Scientist: How can a small helical binder cover a site that mixes greasy side chains with charged groups and exposed backbone, when burying a polar group without a partner costs energy? The target is a bacterial CYTH domain-containing protein, and the binder is an 88-residue miniprotein.

Target: MPQEIERKFILSKIPKDLPALKIKQGYLQLDKNCTIRVRSTISSTNTKDTLTIKGPTSTSGMSRYEYETKLSKPESINLFKICHKPIIEKTRYIYIHENMKWELDKFHGDNQGLLIGEIELKTESIEFDIPSFVLREVTGEKRYYNSMLQQHPYKKWANKT

Starting binder: SSSSSELSEWIRDARRALPQLRQRLRELELEFRRQRAREQGQEEEEDEEEEEWRRRRRRRDANFDEYIRRIFRLFDRIEEYLDSQEQQ

Predicted complex (target, then binder):
């Protein structure tokens, strides 16, 4: 069973002139121990739709079991109709820093104002350079999970201490 | 041993979600059938533009039914995959 390993960061800004992907994602199941999501990813040249089942986060906060399968566009459209609302929308920018691929997400709608960088790793112990626009690491902080941002959007808690 | 126990629990949780997804898909299917019934109850005199519109609706309805069947099969394939992982 494949596992996704990643670390997550809050960003001060996103560099200009990066390749961009538009992401729309909805959740069929929101349980943090077993999420099921539908995602449509749109680039300038194509669209990729997927269904993903993710397990609970490991004690390190970096790893989760993952099952992913491709969807046809009609399957995706109909599955989105039965997702919990609202749908998360974000723009993902692809940034290469010191031979590592970063995914820099700018959230829209109820999560507007949130900038998150993610980096997928082959092992939990890999060291890598941190770009200057990274503010702090939030790996494992549940309030920044997409499934939690769907239920408790950034705008509802970001102005409170 | 924590990885084996965590995997088994995740498989069980994922399998438990499938009946709920099937139910929600059936609710969508029922909603679409109600819409089709309303549209058929609003049919009027036969004319060329009305017949063209009926042809578009019939194609739309057939496509929807097929795609819903494909999603049910997708859930079946996911269940089979989870079953295969549980047996290991």
């Amino acid at each position: 069973m494949p596992q996704e390993i990643e670390r997550k960061f809050i960003l001060s800004k996103i560099p200009k002139d990066l390749p961009a992907l538009k992401i729309k994602q909805g959740y069929l199941q929101l349980d943090k121990n077993c999420t099921i999501r539908v995602r449509s990813t749109i680039s300038s040249t194509n669209t990729k739709d997927t269904l993903t089942i993710k397990g609970p986060t490991s004690t390190s906060g970096m790893s989760r079991y993952e099952y992913e399968t491709k969807l046809s566009k009609p399957e995706s459209i109909n599955l989105f109709k039965i997702c919990h609302k609202p749908i998360i929308e974000k723009t993902r920018y692809i940034y290469i820093h010191e031979n590592m691929k970063w995914e820099l997400d700018k959230f829209h709608g109820d999560n507007q104002g949130l900038l998150i960088g993610e980096i997928e790793l082959k092992t939990e112990s890999i060291e890598f350079d941190i770009p200057s626009f990274v503010l702090r690491e939030v790996t494992g902080e549940k309030r920044y999970y997409n499934s939690m941002l769907q239920q408790h959007p950034y705008k509802k808690w970001a102005n409170k201490t | 041993s924590s990885s084996s126990s965590e995997l088994s629990e995740w498989i069980r949780d994922a399998r438990r979600a499938l009946p709920q997804l099937r139910q929600r898909l059936r609710e969508l299917e029922l909603e679409f059938r109600r819409q089709r019934a309303r549209e058929q109850g609003q049919e009027e005199e036969e004319d060329e533009e009305e017949e063209e519109w009926r042809r578009r609706r019939r194609r739309r309805d057939a496509n929807f039914d097929e795609y819903i069947r494909r999603i049910f099969r997708l859930f079946d394939r996911i269940e089979e995959y989870l079953d295969s992982q549980e047996q290991q």

Colleague: It has to match shape and polarity together. All the structures and binding changes here are a model's predictions, not observations.

Scientist: What does Y67->S, in the binder's second helix, do?

Colleague: The variant is expected to be a stronger binder and becomes the working design. Tyrosine rests against target P74. Serine keeps that contact and adds a hydrogen bond to target N78, so a short polar group may suit this spot. Other contacts shift too, with binder R24 losing target H84.

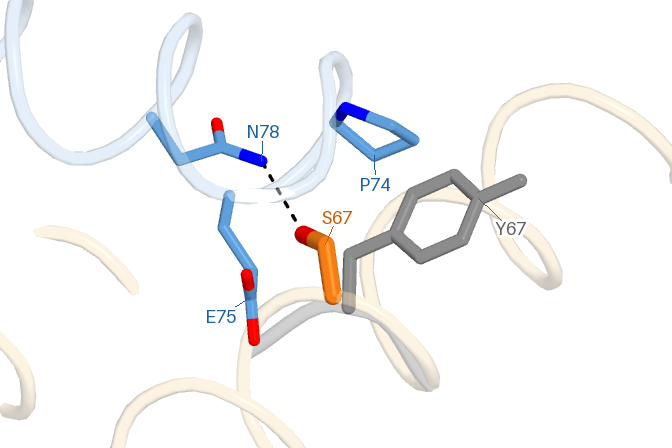
Y67->S near target P74, E75 and N78, with the old side chain gray, the new one orange and target residues blue. Dashes in these pictures mark polar contacts in a single prediction; a bond that most other predictions lack is treated as absent in the text.

Scientist: And R24->F, in the first helix?

Colleague: That is predicted to be very harmful. Arginine hydrogen-bonds to the backbone of target L28 and I82 and lies against I82. Phenylalanine keeps only the nonpolar contact, probably leaving those backbone groups unpartnered. Binder W10 also loses some contacts.

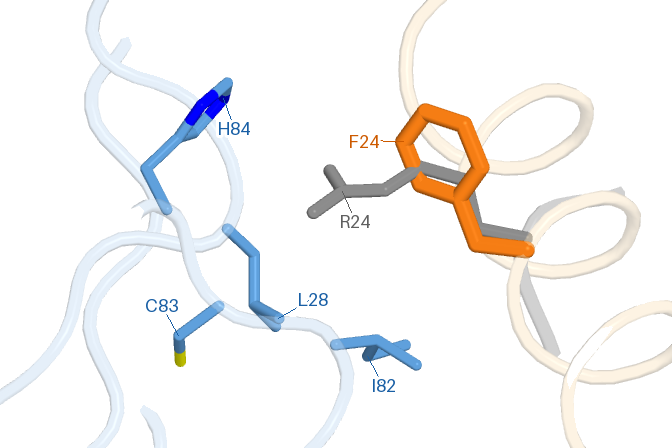
R24->F beside target L28, I82, C83 and H84.

Scientist: What about W10->F, earlier in that helix?

Colleague: We expect a stronger binder, and the substitution is carried forward. Phenylalanine still meets target M1, I53, K54, G55 and Y65, but gives up C34, E66, Y67 and a hydrogen bond to the K54 backbone. The smaller ring may fit more comfortably, though the lost contacts alone don't explain a gain.

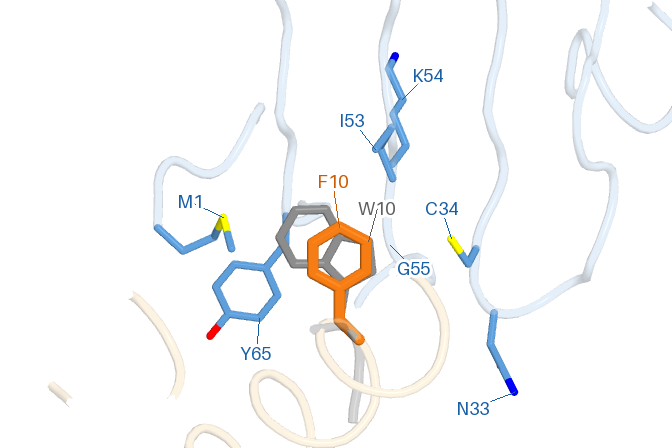
W10->F among target M1, N33, C34, I53, K54, G55 and Y65.

Scientist: How does Y81->F fare, late in the second helix?

Colleague: It is predicted to be harmful, so tyrosine stays. Both rings touch target M1 and Y67, and removing the hydroxyl breaks no identified hydrogen bond, leaving the cause unclear.

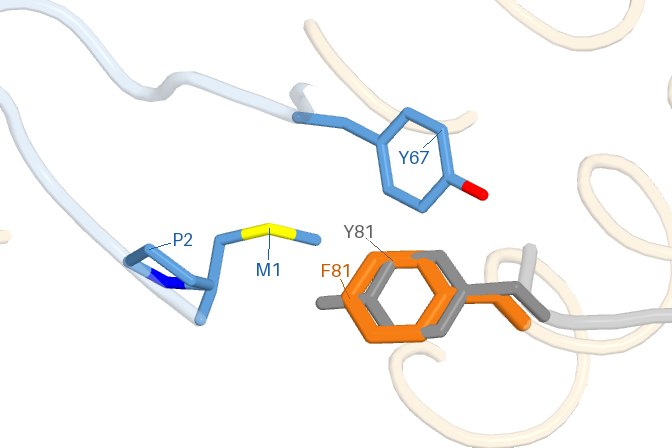
Y81->F next to target M1, P2 and Y67.

Scientist: Does R70->G, in the same helix, matter?

Colleague: It is predicted to be harmless, but no improvement, and isn't kept. Arginine leans on target E75, which glycine hardly reaches. Despite the opposite charges, that pairing seems to contribute little.

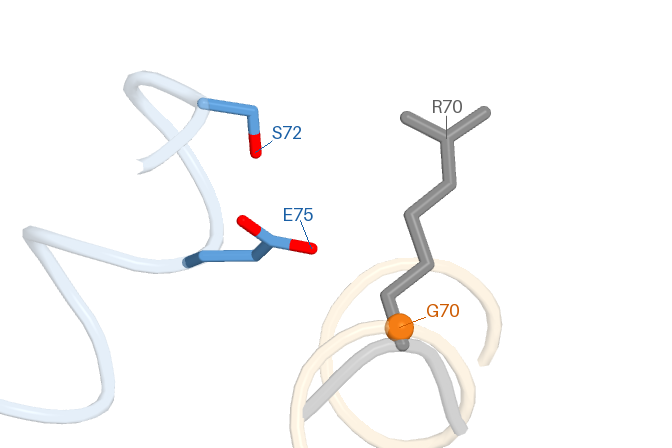
R70->G near target S72 and E75.

Scientist: What happens with R24->L?

Colleague: A weaker binder is expected. Leucine still touches target I82, but like phenylalanine, its side chain has no hydrogen-bond donor for the backbone of target L28 and I82. Arginine remains.

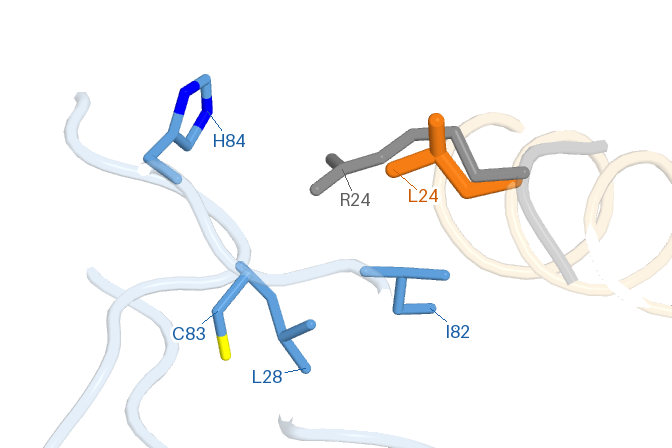
R24->L beside target L28, I82, C83 and H84.

Scientist: And D13->A, in the first helix?

Colleague: This substitution is predicted to be helpful and joins the working design. Aspartate only grazes target Q29, N33 and C34. Alanine settles against N33, while binder F10 gains target C34 and binder A17 gains target Q29. Removing a poorly partnered charge may let the helix sit more snugly, and alanine also favors helices.

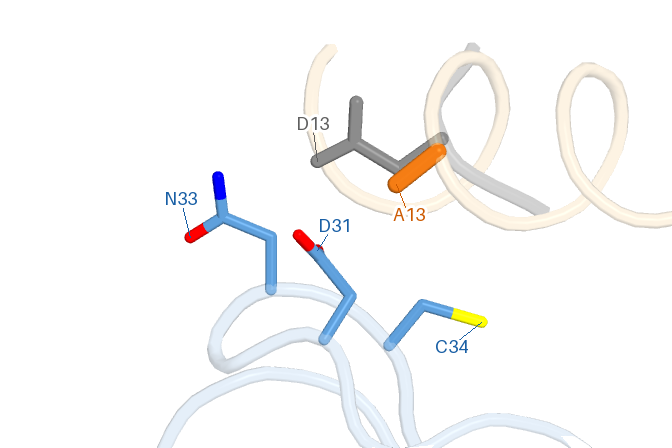
D13->A near target D31, N33 and C34.

Scientist: What does Y81->F do now that alanine is at 13?

Colleague: Here it is predicted to be harmless, without a gain, so tyrosine is retained. Either ring again meets target M1 and Y67. The contacts don't explain the difference from before, so the case for needing the hydroxyl is uncertain.

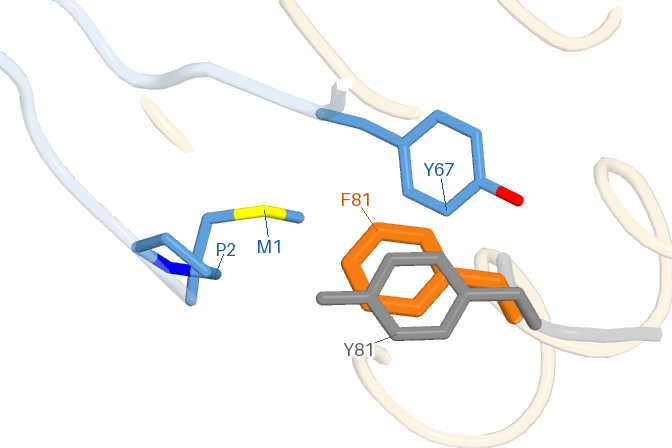
Y81->F, in the design carrying A13, next to target M1, P2 and Y67.

Scientist: How about E6->R, near the binder's N-terminus?

Colleague: Predicted binding is essentially unchanged, and glutamate stays. It has no stable contact, whereas arginine hydrogen-bonds to target Q3 and the P56 backbone and touches P56, S58 and Y65. The cost of immobilizing a flexible side chain and stripping its water may cancel those gains.

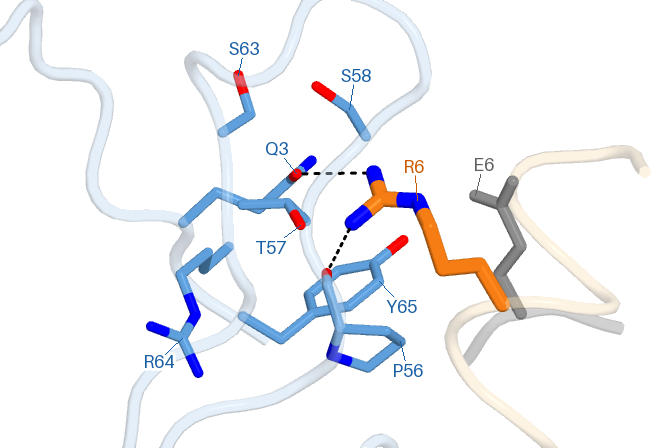
E6->R with target Q3, P56, T57, S58, S63, R64 and Y65.

Scientist: What of L28->I, in the binder's first helix?

Colleague: That variant is expected to be a much weaker binder. Leucine lies against target N78, K81 and I82, and isoleucine loses N78. The two are isomers, but isoleucine branches closer to the backbone, which probably spoils the fit and suits a helix less well.

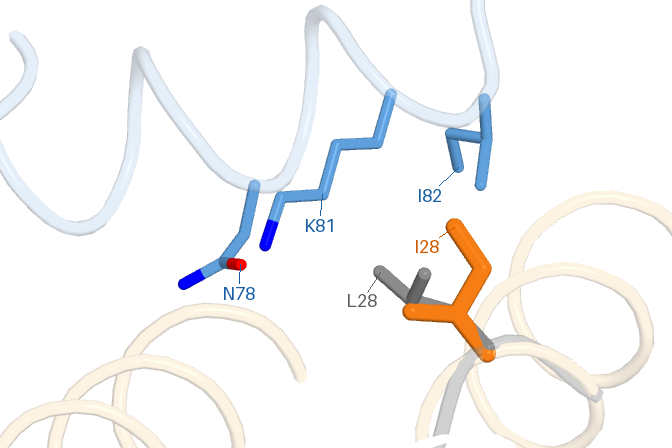
Binder L28->I against target N78, K81 and I82.

Scientist: And R24->V?

Colleague: It is predicted to be harmful. Valine touches target I82 but loses the backbone hydrogen bonds to target L28 and I82. Binder A17 also parts from target Q29, and binder F75 from target L79. All three nonpolar replacements lack arginine's hydrogen bonds, the likely shared cause, though that doesn't explain why phenylalanine fares worst.

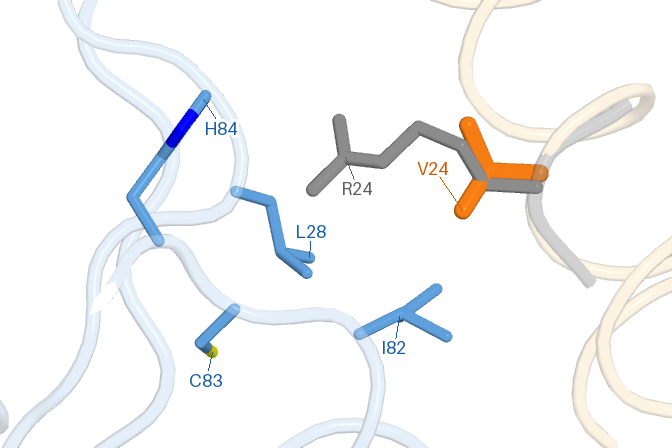
R24->V beside target L28, I82, C83 and H84.

Scientist: What does E9->A, in the first helix, change?

Colleague: Hardly anything in predicted binding, so it isn't adopted. Glutamate has no lasting contact and alanine just brushes target N33, suggesting a position at the fringe of the interface.

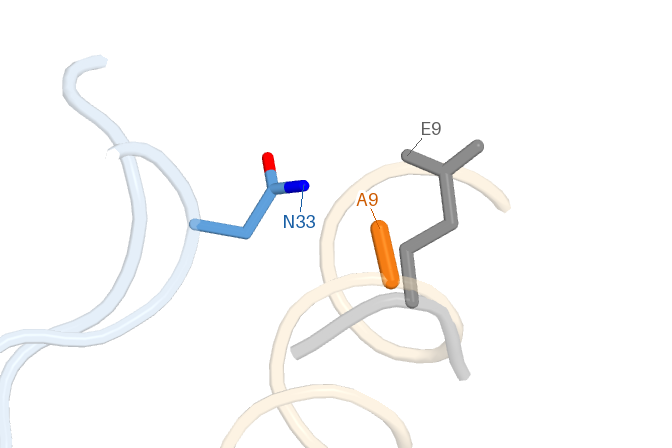
E9->A near target N33.

Scientist: How does E49->A, early in the second helix, turn out?

Colleague: The substitution is predicted to be neutral and is left out. Neither residue holds a contact with the target, so the charge probably just faces water.

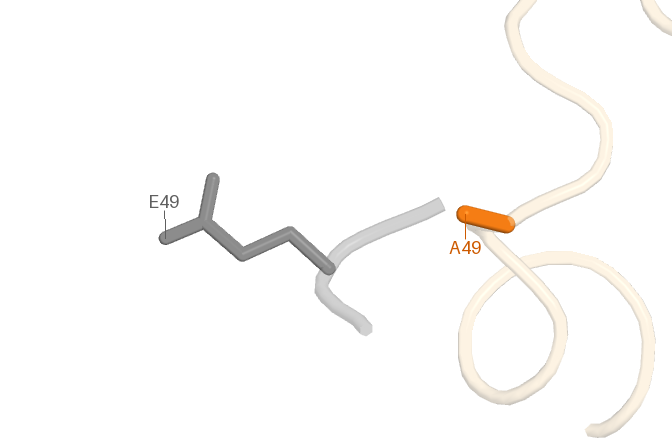
E49->A, with the old binder overlaid on the new pose and no target residue close enough to draw.

Scientist: And Q85->L, near the binder's C-terminus?

Colleague: It is predicted to be harmless but no better, and glutamine stays. Leucine keeps the contact with target M1 while losing the hydrogen bond to its backbone. Binder L7 and F10 also lose M1, and binder I78 loses target Y67. Those interactions seem dispensable here, or leucine's greasier surface compensates.

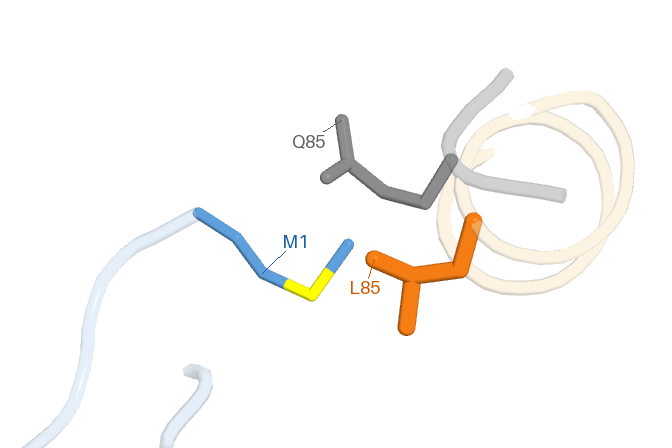
Q85->L beside target M1.

Scientist: What about Q35->E, farther along the first helix?

Colleague: The variant is expected to bind about as well, and isn't taken up. Neither side chain engages the target, so the added negative charge has no obvious partner to attract or repel.

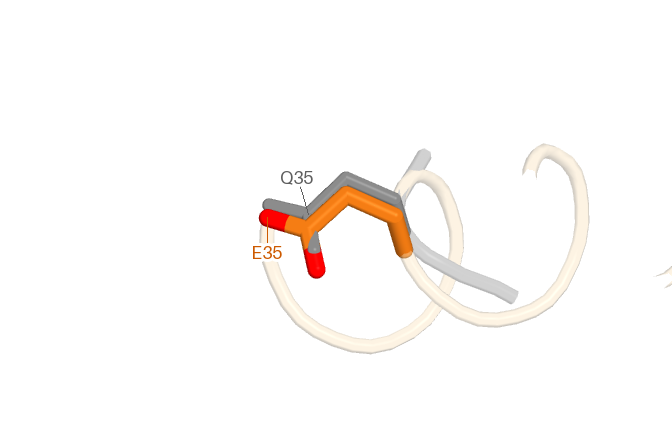
Q35->E, with no target residue near enough to show.

Scientist: What is the effect of R77->G, in the second helix?

Colleague: It is predicted to be harmless, and the working design stays as it is. Neither residue makes steady contact with the target. Glycine generally destabilizes helices, but no such cost shows in this prediction.

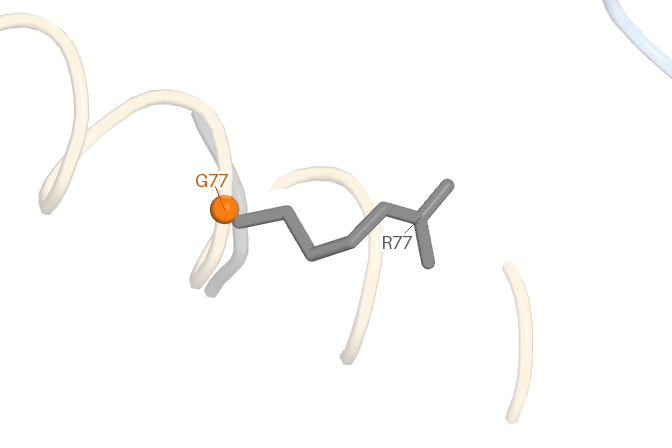
R77->G, with no target residue within drawing range.

Scientist: And L28->Q in the binder?

Colleague: Expect a weaker binder. Glutamine keeps target K81 and I82 but, like isoleucine, loses N78, and binder F75 loses target L79. Since both a polar and a nonpolar replacement fall short, leucine's particular shape probably matters.

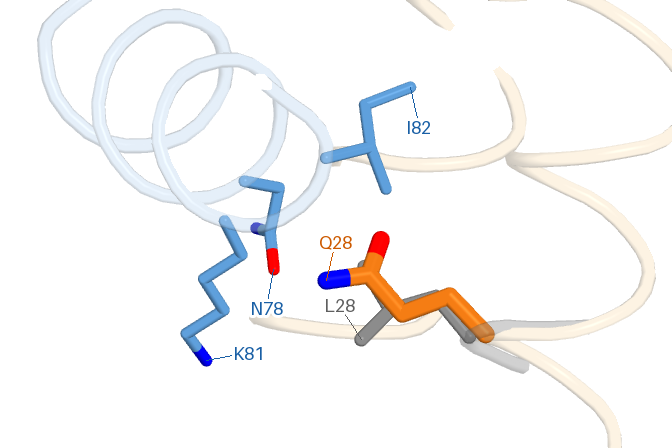
Binder L28->Q against target N78, K81 and I82.

Scientist: How does L7->F, in the first helix, compare?

Colleague: It is predicted to be neutral and isn't kept. Both side chains contact target M1 and Y65, and binder F10 picks up target P56. There appears to be room for a ring but no reward for it.

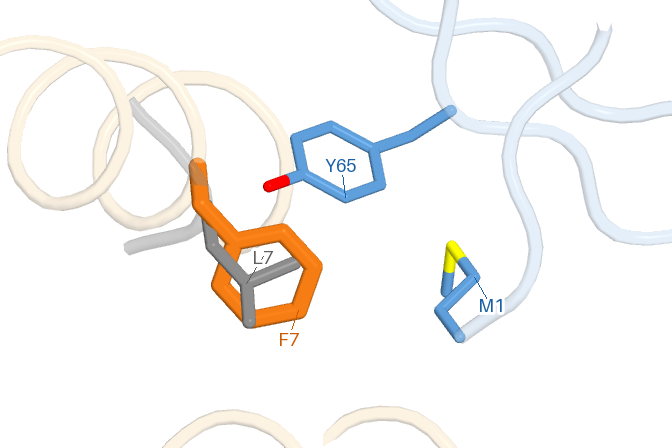
L7->F beside target M1 and Y65.

Scientist: Which design comes out best overall?

Colleague: The one carrying W10->F/D13->A/Y67->S. It is expected to be a much stronger binder than the start, and its interface is modelled with confidence.

Final binder: SSSSSELSEFIRAARRALPQLRQRLRELELEFRRQRAREQGQEEEEDEEEEEWRRRRRRRDANFDESIRRIFRLFDRIEEYLDSQEQQ

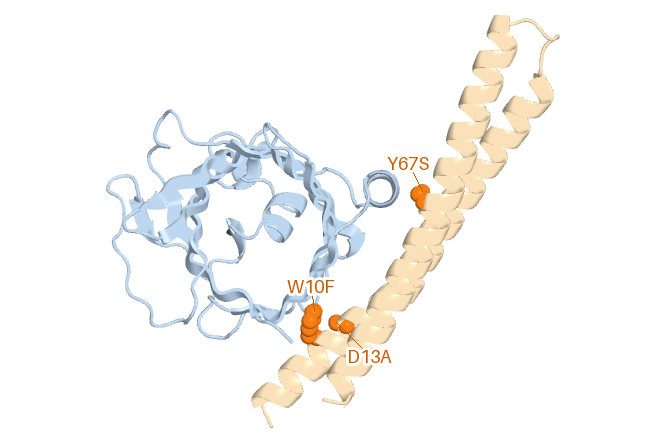
The final complex, with the target pale blue, the binder pale orange and side chains that differ from the start as orange spheres.

Scientist: So what does this target want from a binder?

Colleague: The predictions favor arginine at binder position 24, to hydrogen-bond with the backbone of target L28 and I82, and leucine at binder 28, fitting against target N78, K81 and I82. They prefer phenylalanine to tryptophan at 10, by target M1, I53 and Y65, alanine to aspartate at 13, by target N33, and serine to tyrosine at 67, where it bonds to target N78.

Binder L7 and Y81 add contact around target M1, with tyrosine the safer choice at 81. Binder L21, I71, F75 and I78 supply further nonpolar contact, though they are untested. Avoid nonpolar replacements at 24, and isoleucine or glutamine at 28. Changes away from the interface bring no predicted gain, and extra contacts or hydrogen bonds don't guarantee one.